Minibinder design against an HTH arsR-type domain-containing protein

The target was an HTH arsR-type domain-containing protein from Candidatus Pacearchaeota.

Target sequence: MKNDNEMNKSLFLEQLGDTPQLRVLDFLIDNHFFDFPITAIAKGSFVSYNSLRKFFPSMINSGVVAITRRIGKSDYYRLNINHLFVKNLMRLDWSLALSGGKNNSTDEIPVLA

Starting binder: MSEKEEILEFIREHLRFYWELNQETGPYTPEEFLEEALEYFKEKAGRSPIYAQAYEKLKRLLQ

Predicted starting complex, target first:
């Protein structure tokens, strides 16, 4: 019996690994036009708030995640699409999506049943 | 803004962004790009209602 996370897993997580850090990146890539408070990021990425708090500051400090605005007491965050690492990660995500849709059944790498 | 206008804007913004992003990695025709965009939206459609609507709308626009 598979858990709910496995039924909704993206190719990004399947190929790169299902870690809290990668769940957050996958969520932010999918939603790169929007910003969110940290609690919404935790909910949308299926990462507990306590887990997210352990590594989210390093994403901000590295420039991968940017603060965009403050509303009330909450800071809002978005993926920093100007960061070279982020750009390359988004290109990788795009390429993975293409691989999932285009299969060469005669290719040596994929095994034909 | 109506629901139809929201989906078209979602499509437009994503196509504009990824066109620019992916241009840096090699030669690219609009036709090749749009075929790739369809696959990208399709991959995400299973986990996101807005991507599902965008996929169906873009598919119809390209027929």
């Amino acid at each position: 019996m598979k858990n709910d996370n496995e039924m909704n897993k993206s190719l990004f997580l399947e190929q790169l690994g299902d870690t809290p850090q990668l769940r957050v990146l996958d969520f932010l890539i999918d939603n790169h036009f929007f910003d969110f408070p940290i609690t919404a990021i935790a909910k949308g990425s299926f990462v507990s708030y306590n887990s997210l708090r352990k590594f989210f500051p390093s994403m901000i400090n590295s420039g991968v995640v940017a603060i965009t605005r403050r509303i009330g007491k909450s800071d809002y965050y978005r993926l920093n699409i100007n960061h070279l690492f982020v750009k390359n990660l988004m290109r990788l995500d795009w390429s993975l999506a293409l691989s999932g849709g285009k299969n060469n059944s005669t290719d040596e790498i994929p095994v034909l049943a | 803004m109506s629901e139809k206008e929201e989906i078209l804007e979602f499509i437009r913004e994503h196509l504009r962004f990824y066109w620019e992003l992916n241009q840096e990695t090699g030669p690219y025709t609009p036709e090749e790009f749009l075929e790739e965009a369809l696959e990208y939206f399709k991959e995400k459609a299973g986990r996101s209602p807005i991507y599902a609507q965008a996929y169906e709308k873009l598919k119809r626009l390209l027929q």

All structures and binding outcomes here were computed predictions, not measurements.

Trial 1. The starting binder, the initial template, received F17E, N22L and E43R. In helix 1, F17 had contacted target H32, F33, I81 and M90, and N22 target W94; in helix 2, E43 had touched target A97 and hydrogen-bonded to the L11 backbone. Relative to the template, predicted binding deteriorated sharply. E17 reached only I81, and R43 lost the hydrogen bond. Placing a charge against a largely hydrophobic patch was probably costly.

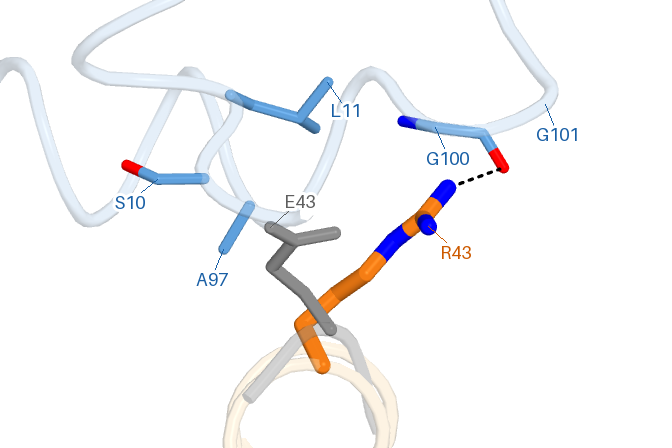
E43R near target L11 and A97, with the old side chain gray, the new one orange and target residues blue. Each close-up shows one of several predicted models, with close polar atoms joined by dashes; the description keeps to bonds found in a majority of the models.

Trial 2. The mutations were E24D, F33L and E43D. Loop residue E24 had formed salt bridges with target K87 and R91, binder F33 (helix 2) had touched target W94, and E43 target L11 and A97. Predicted binding was far down against the template. D24 and L33 made no lasting contact, and D43 kept only A97, suggesting that the smaller side chains fell short.

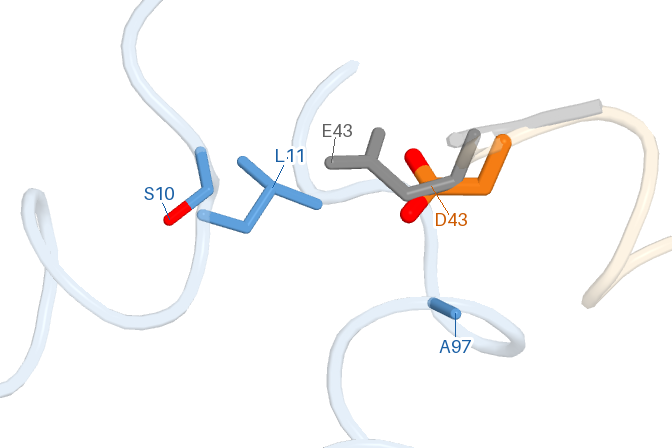
E43D near target S10, L11 and A97.

Trial 3. F33R, A37V and E39I changed helix 2, where binder F33 and A37 had met target W94, and E39 target L98. The variant was predicted to lose much affinity. I39 added target G101 and K102, but R33 and binder E36 left W94, which V37 only grazed. Disrupted packing around that tryptophan may have outweighed the gains.

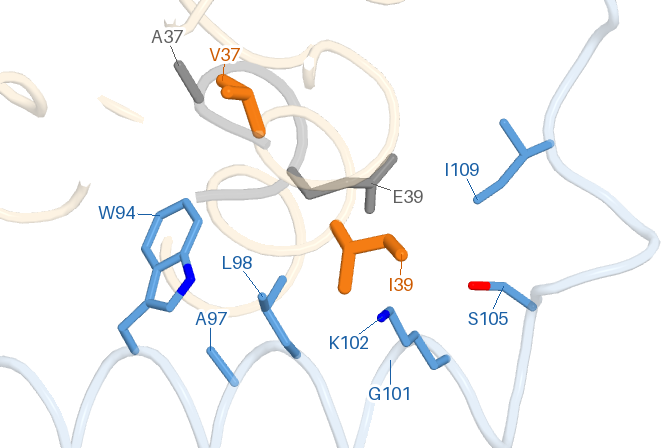
E39I and A37V near target W94, L98, G101 and K102.

Trial 4. E13D, E36D and E43R were combined. E13 (helix 1) had touched target F33, E36 (helix 2) target L98 and W94, hydrogen-bonding to the latter, and E43 target L11 and A97. Predicted binding persisted essentially unchanged, and the template stayed. D13 kept its contact and D36 lost W94. New hydrogen bonds, from binder Y28 to W94 and from R43 to the target G100 backbone, possibly compensated.

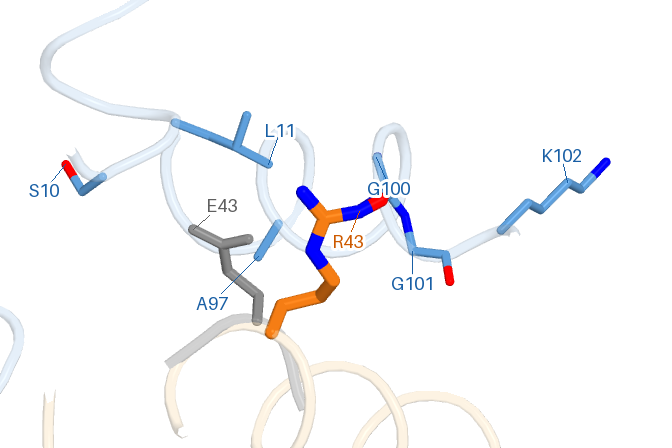
E43R near target L11, A97 and G100.

Trial 5. The mutations were F17Y, L21K and E36M. F17 had covered the patch around target I81, L21 (helix 1) had nestled against target K87, M90 and R91, and E36 against target W94 and L98. Predicted binding was well down on the template. The binder shifted, with Y17 moving to K87, K21 to target L112 and M36 adding target P110. Lysine plausibly suited the positively charged K87 and R91 poorly.

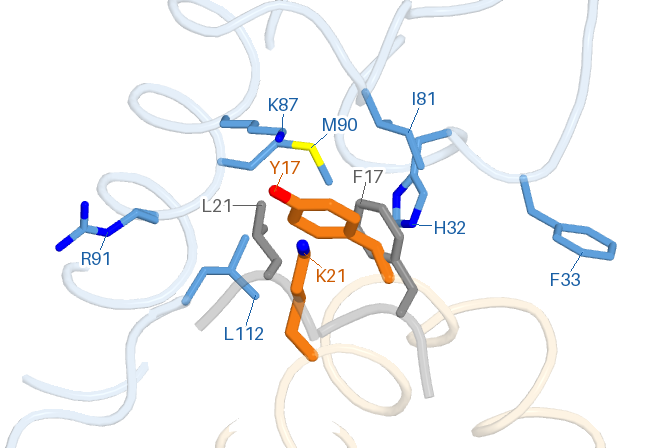
F17Y and L21K near target I81, K87, M90, R91 and L112.

Trial 6. N22I, E36D and K44Y were tested. N22 and E36 had contacted target W94, while K44 (helix 2) had formed salt bridges with target D30 and D93. The variant was expected to lose much affinity. It could not be placed reliably, so no contacts explained the loss. Tyrosine's inability to balance the aspartates' charge was one possibility.

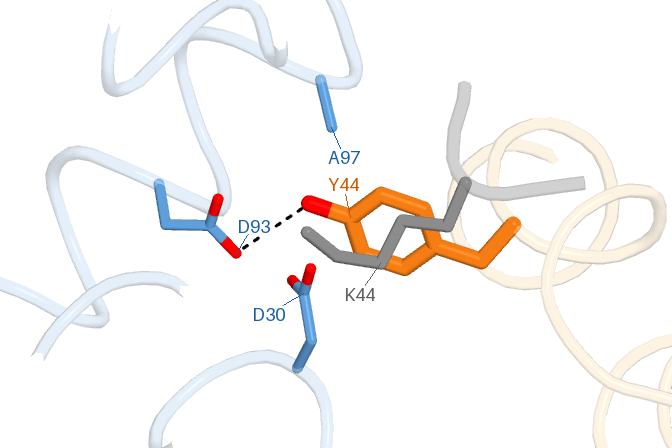
K44Y near target D30, D93 and A97.

Trial 7. L21V, T25I and K44R came together. L21 and loop residue T25 had both touched target R91, and K44 had bridged target D30 and D93. Relative to the template, predicted binding deteriorated greatly. The binding mode was uncertain, leaving the cause unresolved, although arginine preserved the charge at position 44.

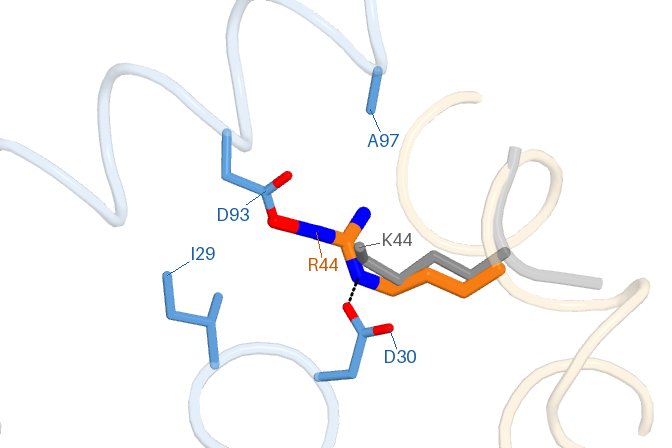
K44R near target I29, D30 and D93.

Trial 8. The mutations were E24D, K44H and Y51E. E24 had paired with target K87 and R91, K44 with target D30 and D93, and Y51 (helix 3) had hydrogen-bonded to the D30 backbone. Predicted binding was far down. D24 disengaged, H44 offered hydrogen bonds in place of salt bridges, and E51 put negative charge beside D30. Electrostatic complementarity probably suffered at both sites.

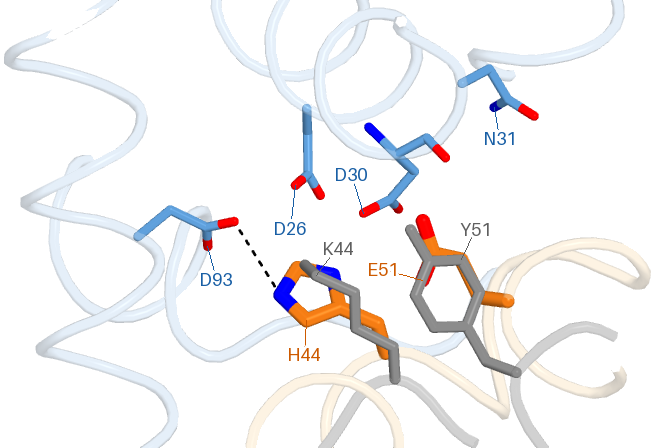
K44H and Y51E near target D26, D30 and D93.

Trial 9. A37G, Y40H and R47I altered helix 2. A37 had touched target W94, Y40 had lain against W94 and target A97 while hydrogen-bonding to target D93, and R47 had met target N8 and S10. The variant was predicted to lose substantial affinity. H40 retained only W94, while G37 and I47 made marginal contact. Histidine was likely too short to replace tyrosine, and glycine may have weakened the helix.

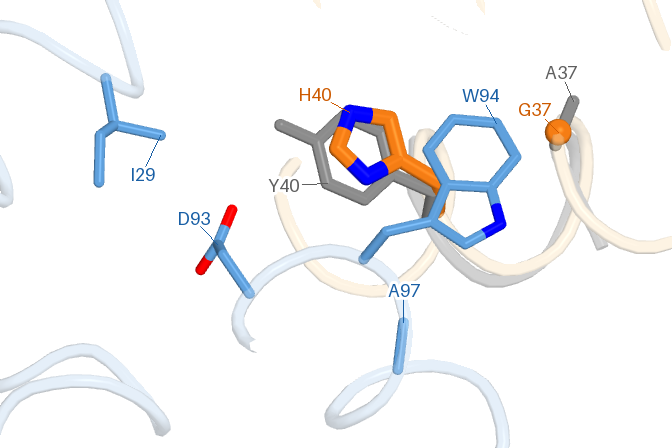
Y40H and A37G near target D93, W94 and A97.

Trial 10. H14Y, L21P and E39Q were combined. H14 (helix 1) had touched target F33, L21 target K87, M90 and R91, and E39 target L98. Against the template, predicted binding deteriorated markedly. Y14 moved to target H32 and W94, Q39 kept L98, and P21 merely brushed R91. Proline removed leucine's packing and may have distorted the helix.

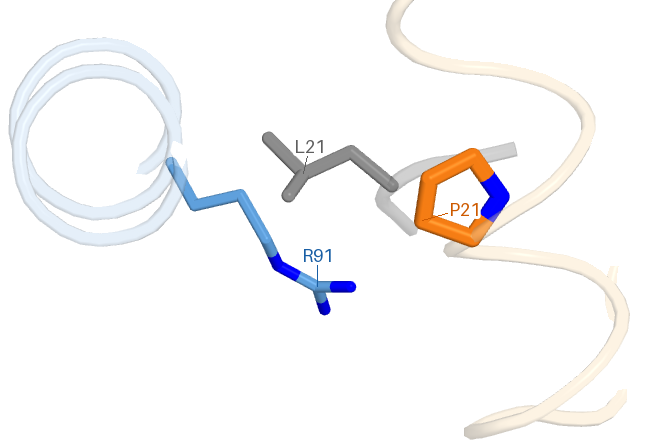
L21P near target R91, with the old binder superimposed on the new pose.

Trial 11. The mutations were H14N, T25W and K44R. H14 had met target F33, T25 target R91, and K44 target D30 and D93. Predicted binding was far down on the template. R44 kept the salt bridges and W25 added target S95, but binder positions 13, 14 and 17 all lost target F33. That loss may have mattered, though binder I50 picked up the same ring.

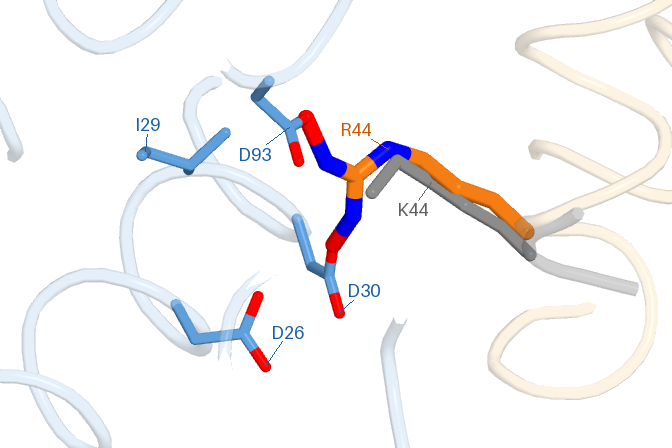
K44R near target D26, D30 and D93.

Trial 12. E13Y, P30K and E43A were tested. E13 had touched target F33, P30 (helix 2) had made no lasting contact, and E43 had reached target L11 and A97. The variant was predicted to gain affinity and became the template. Y13 lay against target H32 and F33 and hydrogen-bonded to H32 and target R78. K30 stayed clear of the target, and A43 kept A97. Binder F10 gained target F33, Y18 a hydrogen bond to H32, and R47 a salt bridge to target D26. Tyrosine's ring and hydroxyl plausibly suited this aromatic, partly polar loop, although its contribution was not isolated.

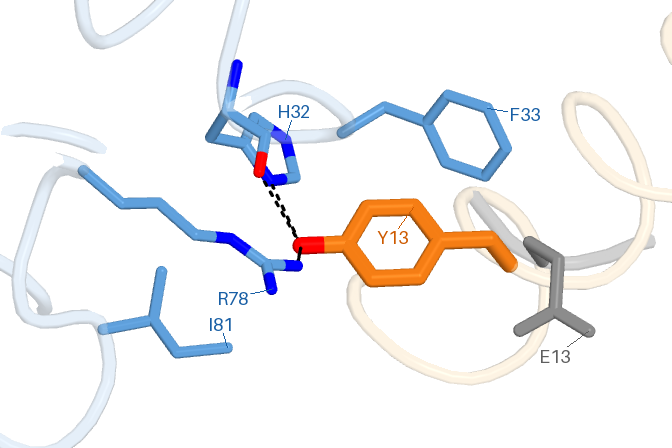
E13Y near target H32, F33 and R78.

Trial 13. The new template received Y13H, Y18T and E32L. In helix 1, Y13 and Y18 had both hydrogen-bonded to target H32, with Y18 also touching target W94; E32 (helix 2) had no stable partner. Predicted binding deteriorated sharply. H13 kept only target F33, T18 only W94, and L32 remained unengaged. The smaller residues probably could not replace the tyrosines around H32.

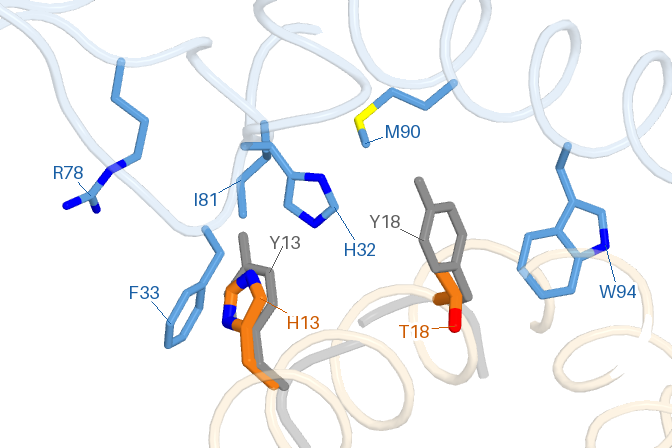
Y13H and Y18T near target H32, F33, R78 and W94.

Trial 14. The mutations were F10V, F33V and K44Q. F10 (helix 1) had contacted target F33, binder F33 target W94, and K44 target D30 and D93. Predicted binding was well down on the template. No dependable arrangement emerged, so lost aromatic bulk and lost charge remained only possible explanations.

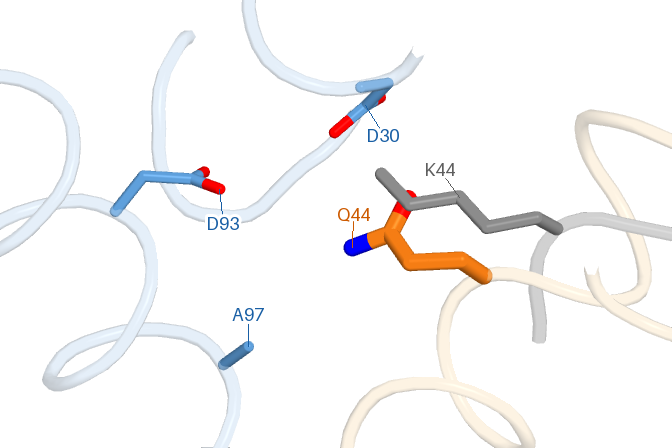
K44Q near target D30, D93 and A97.

Trial 15. F10H, E36Q and R47S came together. F10 had touched target F33, E36 target W94 and L98, and R47 had formed salt bridges with target D26 and D30. The variant was expected to lose much affinity. H10 made only glancing contact, Q36 kept just L98, and S47 disengaged. Binder Y13 and Y18 also lost their hydrogen bonds to target H32, suggesting that both the acidic and aromatic sites had weakened.

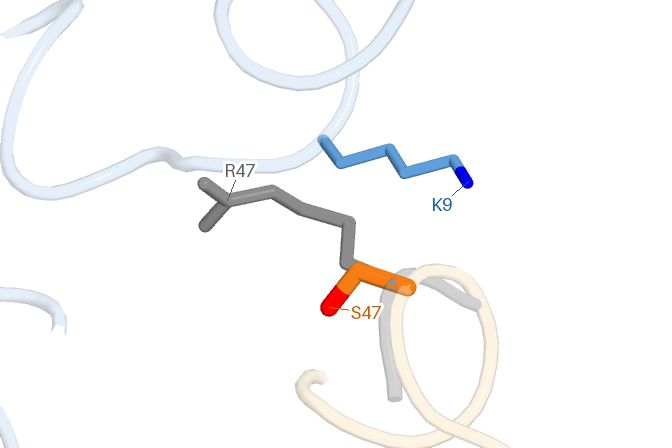
R47S with target K9, the old binder superimposed on the new pose.

Trial 16. E9A, F17I and A37V were combined. E9 (helix 1) had grazed target F33, F17 had contacted target H32, I81 and M90, and A37 had skimmed target W94. Relative to the template, predicted binding improved, and the mutations were kept. A9 remained peripheral, I17 touched only I81, and V37 settled against W94. Binder Y18 regained M90, and I50 reached target F34. Better hydrophobic fit was a plausible reason, but A37V had also appeared in trial 3, so any benefit from it depended on context.

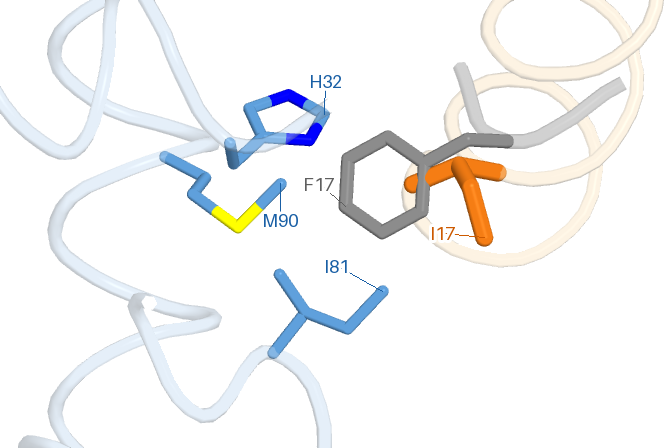
F17I near target H32, I81 and M90.

The best design came from trial 16 and carried E9A, E13Y, F17I, P30K, A37V and E43A. It was predicted to bind far better than the start, with a confidently modelled interface.

Final binder: MSEKEEILAFIRYHLRIYWELNQETGPYTKEEFLEEVLEYFKAKAGRSPIYAQAYEKLKRLLQ

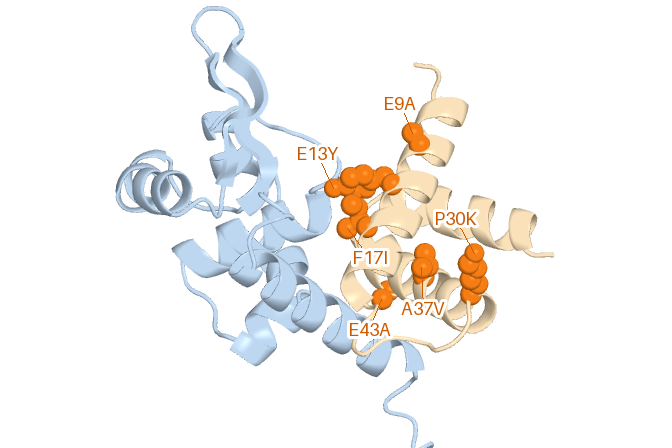
The final complex, with the target pale blue, the binder pale orange and side chains that differ from the start as orange spheres.

Because mutations always came in groups, preferences at single positions remained inferences. On helix 1, the predictions favored aromatic F10 and Y13 against target F33, with Y13 and Y18 hydrogen-bonding to target H32. They also favored a hydrophobic residue at 17 against target I81, and leucine at 21 against target K87, M90 and R91. Target W94 was surrounded by binder Y18, N22, E36, V37 and Y40, with Y40 also hydrogen-bonding to target D93. The acidic target residues D26, D30 and D93 were best matched by binder K44 and R47, with Y51 bonding to the D30 backbone. Position 43 tolerated alanine or arginine.

The predictions disfavored variants with a charge at binder position 17 or 21, proline or glycine in the contacting helices, an acid near target D30, or smaller residues replacing the interface tyrosines. Every variant that replaced binder L21, F33, K44 or R47 was predicted to bind far worse, even when K44 became arginine.